# Editing a nanobody against a Roseivirga isomerase

The target is a peptidyl-prolyl cis-trans isomerase from an unclassified Roseivirga.

Target sequence: MKKLIFLAVIALVCSCNNSDEEPYDPVAQLQIDLGLIDAHLSDNGQTVQIHPSGIRYSVNNTGNGDFPINGDSVTTQYDIYTLSGRLIDTTNEDLARANGIYSASRSYGPFKYLLGTGTVIEGYEIGTSLLNVGAEGTFYVPSTLAYRNTPAFGLERNEILRIRIDVLEIF

Starting nanobody, numbered sequentially rather than by an antibody scheme: QVQLVESGGGLVQAGGSLRLSCAASGITNRIRYMAWYRQDPGKQRALVARIDSDGSIKYDDSVKGRFTISRDNAKNTVHLQMNSLKPEDTAVYYCNAYLWLSRYEYWGQGTQVTVSS

Here is the predicted structure of the unmutated complex.
């Protein structure tokens, strides 16, 4: 009489790990964001320039001064919108009031920063570098160059930004 | 330069209350959110409460109904009202802030809360 050997191989069924969340893929996300930006621009009949980073932009007014480079201290003004047009932040007090985001304790006015140090989102640094002193531009910034896949509760993930920038001064 | 300064910590008996305050200064961009974290002895910092720029609030489950976060927009101050305190609430409490455009989170130096049984 041959004895039947029971082989219980259960160890092969456990492939799941510690998260139900899809892994973040910034390369794939960039393509999604660029598709959404391009659809938005097409729907609004807008033509823009394309930066190698993927940022779509237009120079609304040209300046007549130098372009900022890494290491410059740059004085700017900005308006930041979602792609759908909700105002997130602005250096303009009147615009903040008109859009219900005014704060009495916040200082409104030009924003100064050191270009190329990574203290601000990459899309803002790229946008600043594309404007000479006195210029204004509008920049469509993919989420991968902004706040990416935000892990914090109550914050939208993969937010695409529309940023208007003036360059006022270089030091 | 952005600075966060906590106050209101101390020693309190179980069942008591404390009010923590965090004053933010040097704010030149809109605050995205402000939060309280705590670090229990021997553990990592954990979220206690957060308040977003749109007024949305998130609490850790262990403090819901006992703690209240609020923000005074006129002073860039966030408060944590801590009621019905338990010995398990003993920790260093840190203020945290995140501003639009910035890639950095800002942290205070922390304030000790000790709840005696």
């Amino acid at each position: 009489m041959k004895k039947l050997i029971f082989l219980a191989v259960i160890a092969l069924v456990c492939s799941c790990n510690n998260s139900d969340e899809e892994p973040y893929d910034p390369v794939a996300q960039l393509q999604i964001d660029l598709g959404l930006i391009d659809a938005h621009l097409s729907d609004n009949g807008q033509t823009v320039q394309i930066h190698p980073s993927g940022i779509r932009y237009s120079v609304n007014n040209t300046g007549n001064g130098d372009f900022p480079i890494n290491g410059d201290s740059v004085t700017t003004q900005y308006d930041i919108y979602t792609l759908s047009g909700r105002l997130i932040d602005t250096t303009n007090e009147d615009l903040a009031r008109a859009n219900g985001i005014y704060s009495a304790s916040r200082s409104y006015g030009p924003f100064k920063y050191l270009l190329g140090t990574g203290t601000v989102i990459e899309g803002y640094e790229i946008g600043t570098s594309l404007l000479n002193v006195g210029a204004e531009g509008t920049f469509y910034v993919p989420s991968t160059l902004a706040y990416r896949n935000t892990p914090a509760f109550g914050l939208e993930r993969n937010e695409i930004l529309r940023i208007r920038i003036d360059v006022l001064e270089i030091f | 330069q952005v600075q966060l300064v906590e106050s209101g910590g101390g020693l309190v008996q179980a069942g008591g209350s404390l009010r923590l305050s965090c004053a933010a200064s040097g704010i030149t961009n809109r605050i995205r959110y402000m939060a309280w974290y705590r670090q229990d002895p021997g553990k990592q910092r954990a979220l206690v409460a957060r308040i977003d720029s749109d007024g949305s609030i998130k609490y850790d489950d262990s403090v819901k109904g006992r703690f209240t976060i609020s923000r005074d927009n006129a002073k860039n101050t966030v408060h944590l009202q801590m009621n019905s305190l338990k010995p398990e609430d003993t920790a260093v409490y840190y203020c945290n802030a995140y501003l639009w455009l910035s890639r950095y989170e800002y942290w205070g130096q922390g304030t000790q809360v000790t709840v005696s049984s």

Nothing here is measured experimentally; structures and binding effects alike are computational predictions.

## The CDR1 and CDR3 loops

R32Y replaces a CDR1 arginine that rests against target Y147. Is binding tighter, looser or the same?

Prediction: Looser. The variant cannot be placed reliably on the target. A rigid, neutral ring may be a poor substitute for a flexible, positive side chain here.

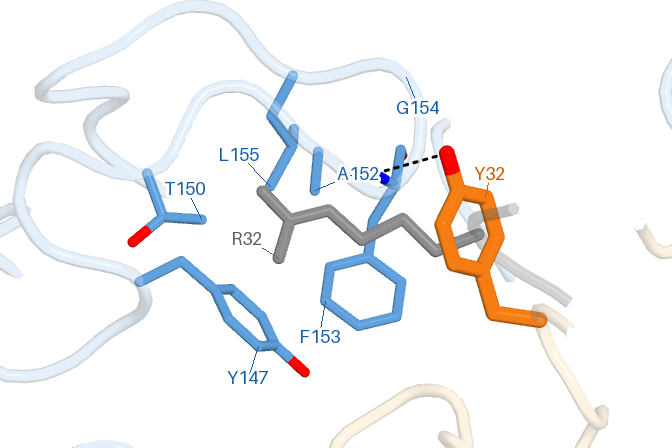
R32Y near target Y147 and F153, with the old side chain gray, the new one orange and target residues blue. The close-ups each come from a single predicted structure, whose polar contacts are dashed; only those that persist from model to model count as bonds in the text.

L101W edits a CDR3 leucine nestled among target Y78, I80, F111, I121 and Y124, its backbone hydrogen-bonded to I121 and Y147. What is the expected effect?

Prediction: Much weaker binding. No dependable pose emerges, probably because this hydrophobic pocket has room for leucine but not tryptophan.

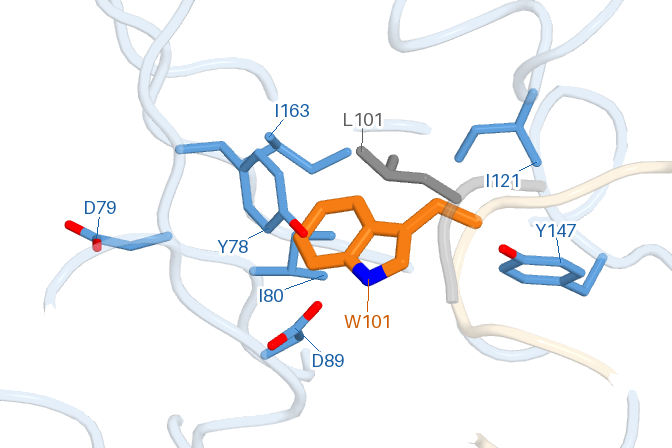
L101W laid onto the earlier pose, among target Y78, I80 and I121.

S102D changes a CDR3 serine that grazes target T119 and Y147. How does this edit rate?

Prediction: Harmful, most likely. Aspartate brushes the same residues and V120. Binder D52 gains a hydrogen bond to target F153's backbone, while binder N29 loses its packing against target F111. The new charge may be poorly accommodated so close to the target.

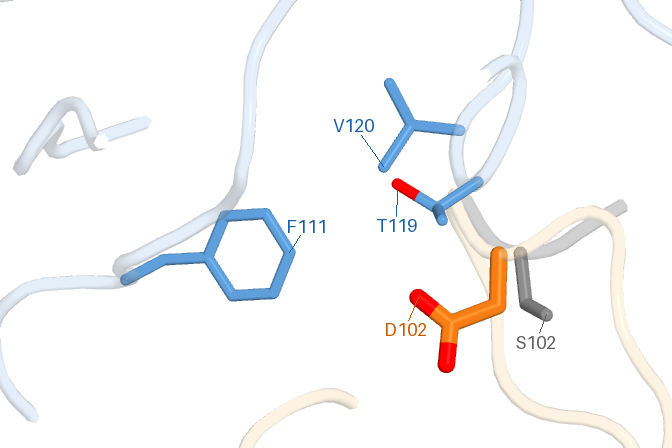
S102D beside target F111, T119 and V120.

R30Q replaces a CDR1 arginine lying against target D89 and I101. Its side chain hydrogen-bonds to target I88's backbone, and its own backbone to D89. Would the variant bind better or worse than the working design?

Prediction: Worse. The pose shifts, leaving glutamine skimming target R106 and S107. Binder T28, N29 and R32 lose contacts, though R32 gains a hydrogen bond to target F153's backbone. Arginine's reach and charge beside acidic D89 may hold the loop in place.

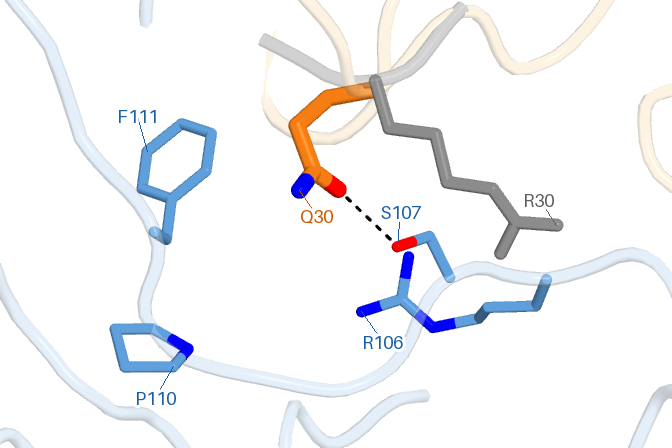
R30Q near target R106 and S107, with the old binder laid onto the new pose.

## CDR2 and target F153

R50G removes a CDR2 side chain that leans on target F153. Tighter, looser or the same?

Prediction: Tighter, so R50G joins the working design. Glycine makes no lasting contact, binder K58 loses its packing against F153, and framework N76 gains a hydrogen bond to target S103. Removing bulk may help the nanobody settle, though the contacts offer no clear explanation.

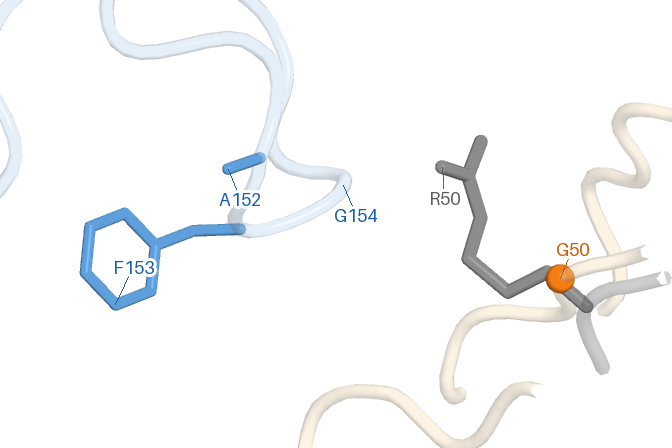
R50G beside target A152, F153 and G154.

## Along CDR3

L99I swaps a CDR3 leucine, in faint contact with target Y147, for its isomer. What should happen to binding?

Prediction: It weakens. Isoleucine keeps the same faint contact, which leaves the loss unexplained. Branching nearer the backbone might disturb the loop's shape.

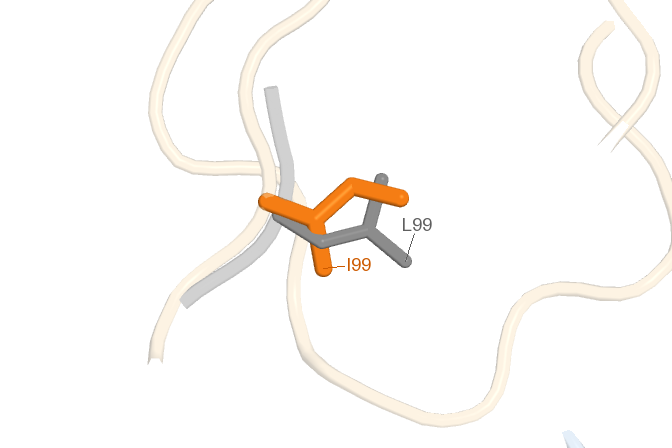
L99I, with no target residue close enough to draw.

S102E replaces the serine that now brushes target T119, V120 and Y147. Beneficial, harmful or neutral?

Prediction: Very harmful, most likely. The variant has no reliable binding position. Both acids lose here, the longer one by more, suggesting little tolerance for negative charge or added bulk.

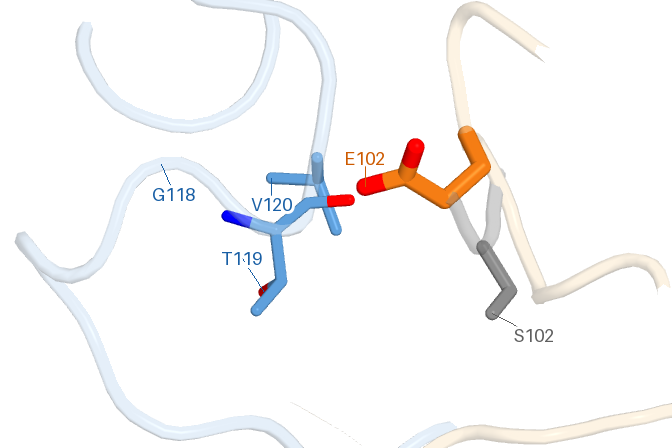
S102E near target G118, T119 and V120.

## Along CDR1

R30I puts isoleucine in place of the arginine contacting target I88, D89 and I101. Better or worse than the working design?

Prediction: Far worse, with no trustworthy pose. Like glutamine, isoleucine lacks arginine's length and charge. Its side chain cannot hydrogen-bond either, which may deepen the loss.

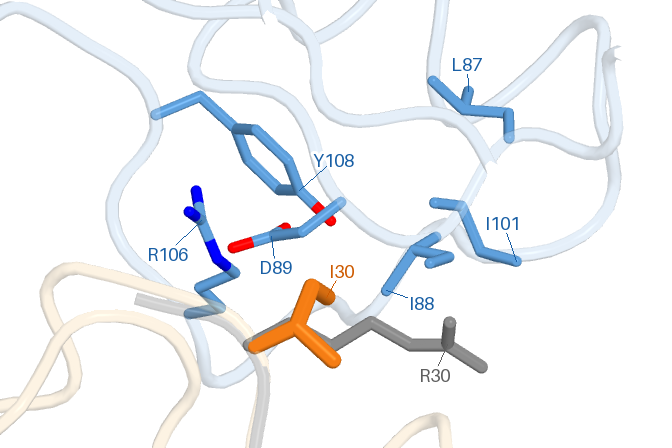
R30I laid onto the earlier pose, near target I88, D89 and I101.

N29W replaces an asparagine that hydrogen-bonds to target Y78 and sits against F111. What is the verdict: tighter, looser or the same?

Prediction: Much looser. The nanobody's placement becomes uncertain. Tryptophan is probably too large for this spot and unable to reproduce asparagine's hydrogen bond.

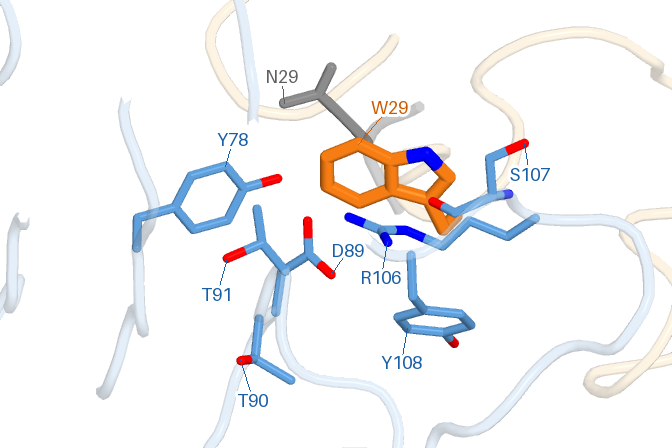
N29W laid onto the earlier pose, near target Y78, D89 and Y108.

R32K exchanges the arginine against target Y147 for lysine. What effect is expected?

Prediction: About the same binding, and the working design keeps arginine. Lysine also lies against Y147. Together with the tyrosine result, this suggests that a long, flexible, positive side chain suits that aromatic ring.

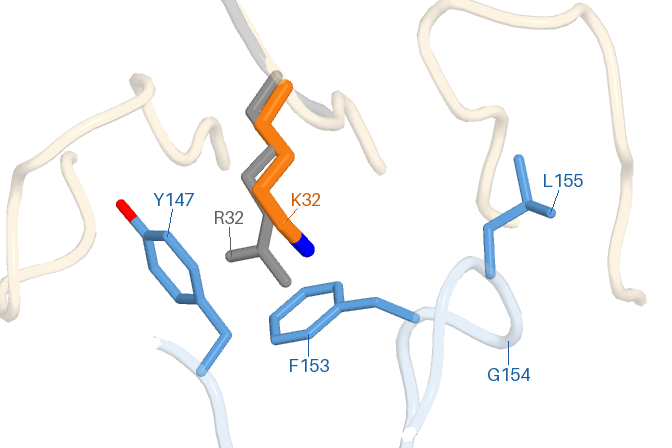
R32K beside target Y147, F153 and L155.

## The flanks of CDR3

R103E reverses the charge of a residue that rests on target T119 and V120 and hydrogen-bonds to T119, backbone to backbone. How does it rate?

Prediction: Neutral, most likely, so arginine stays. Glutamate keeps those contacts and adds target I121, while binder D52 gains a hydrogen bond to target G154's backbone. Backbone pairing and packing seem to matter more here than charge.

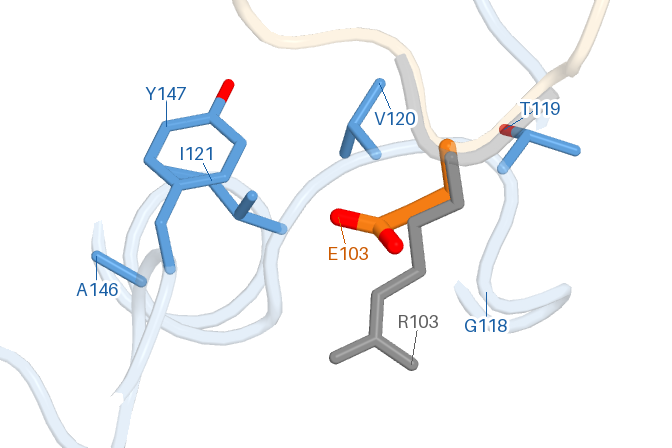
R103E alongside target T119, V120 and I121.

Y98R replaces a tyrosine that only just reaches target A152. Would this design bind better or worse?

Prediction: Better, and Y98R is carried forward with R50G. Arginine makes only glancing contact with target T150, too little to explain the gain. Its charge might complement the target's overall acidity.

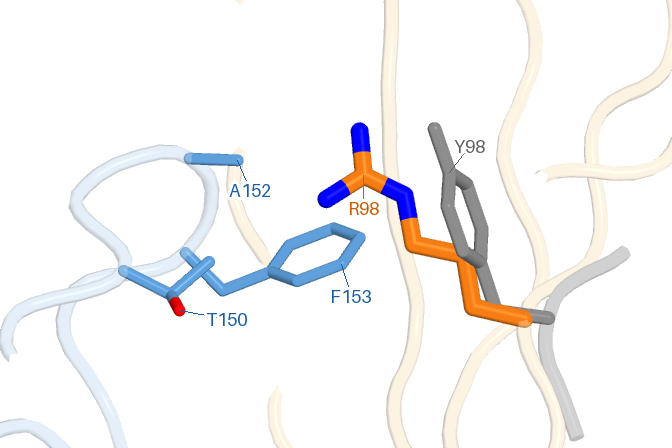
Y98R near target T150, A152 and F153.

## The CDR1 side of the interface

R30Y puts an aromatic ring where arginine meets target I88, D89 and I101. Tighter, looser or unchanged?

Prediction: Much looser. The pose shifts and tyrosine settles against target F111, while binder I27 and T28 lose contacts along target R106 and S107. Every replacement tried at position 30 disturbs the pose, supporting arginine's role as an anchor.

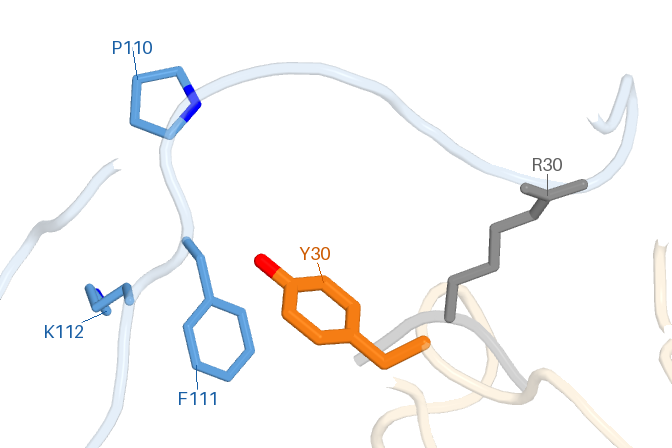
R30Y near target P110, F111 and K112, with the old binder laid onto the new pose.

T28K edits a threonine whose backbone hydrogen-bonds to target R106. What is the expected effect on binding?

Prediction: Stronger binding, so T28K enters the working design. The backbone bond remains. Framework Y37 and L47 now press against target F153, and binder W100 reaches target L161. Lysine itself adds no contact, so the benefit may be indirect.

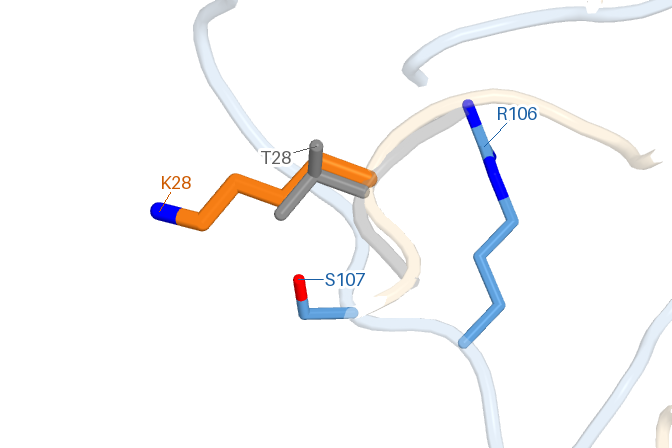
T28K beside target R106 and S107.

R32G strips away the side chain resting on target Y147. Is that beneficial, harmful or neutral?

Prediction: Very harmful, most likely. Glycine merely grazes target F153. Binder D52 gains contacts with target F153 and G154, but binder A35 and Y37 lose their packing against F153, and binder I27 loses a hydrogen bond to target S107. The Y147 contact that arginine and lysine share appears important.

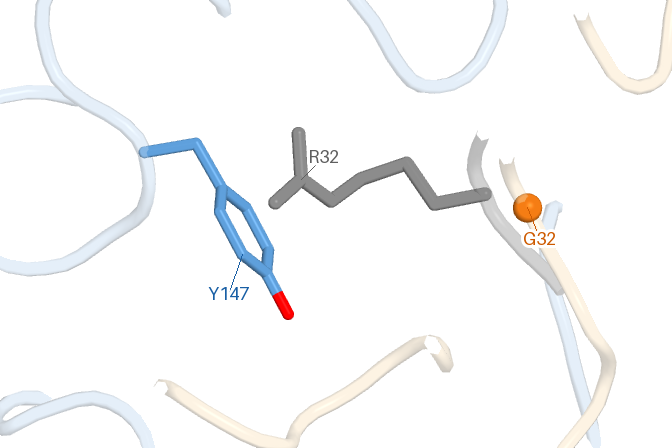
R32G next to target Y147.

## The whole interface

The best design combines T28K, R50G and Y98R. It has a confidently modelled interface and is predicted to bind far better than the starting nanobody.

Final sequence: QVQLVESGGGLVQAGGSLRLSCAASGIKNRIRYMAWYRQDPGKQRALVAGIDSDGSIKYDDSVKGRFTISRDNAKNTVHLQMNSLKPEDTAVYYCNARLWLSRYEYWGQGTQVTVSS

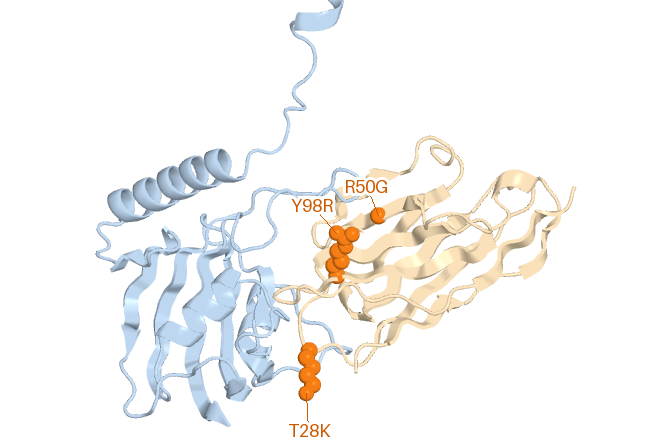
The final complex, with the target pale blue, the binder pale orange and side chains that differ from the start as orange spheres.

The predictions favor preserving the central CDR1 and CDR3 contacts. That means leucine at 101 for the hydrophobic pocket, arginine at 30 beside target I88 and D89, a compact asparagine at 29 for target Y78, and arginine or lysine at 32 against target Y147. They also prefer leucine to isoleucine at 99 and a small, neutral serine at 102, while 103 accepts either arginine or glutamate.

The predicted gains come from residues with little or no side-chain contact of their own: glycine at 50, lysine at 28 and arginine at 98. The predictions argue against tryptophan at 29 or 101, acids at 102, tyrosine or glycine at 32, and giving up the binder's R30.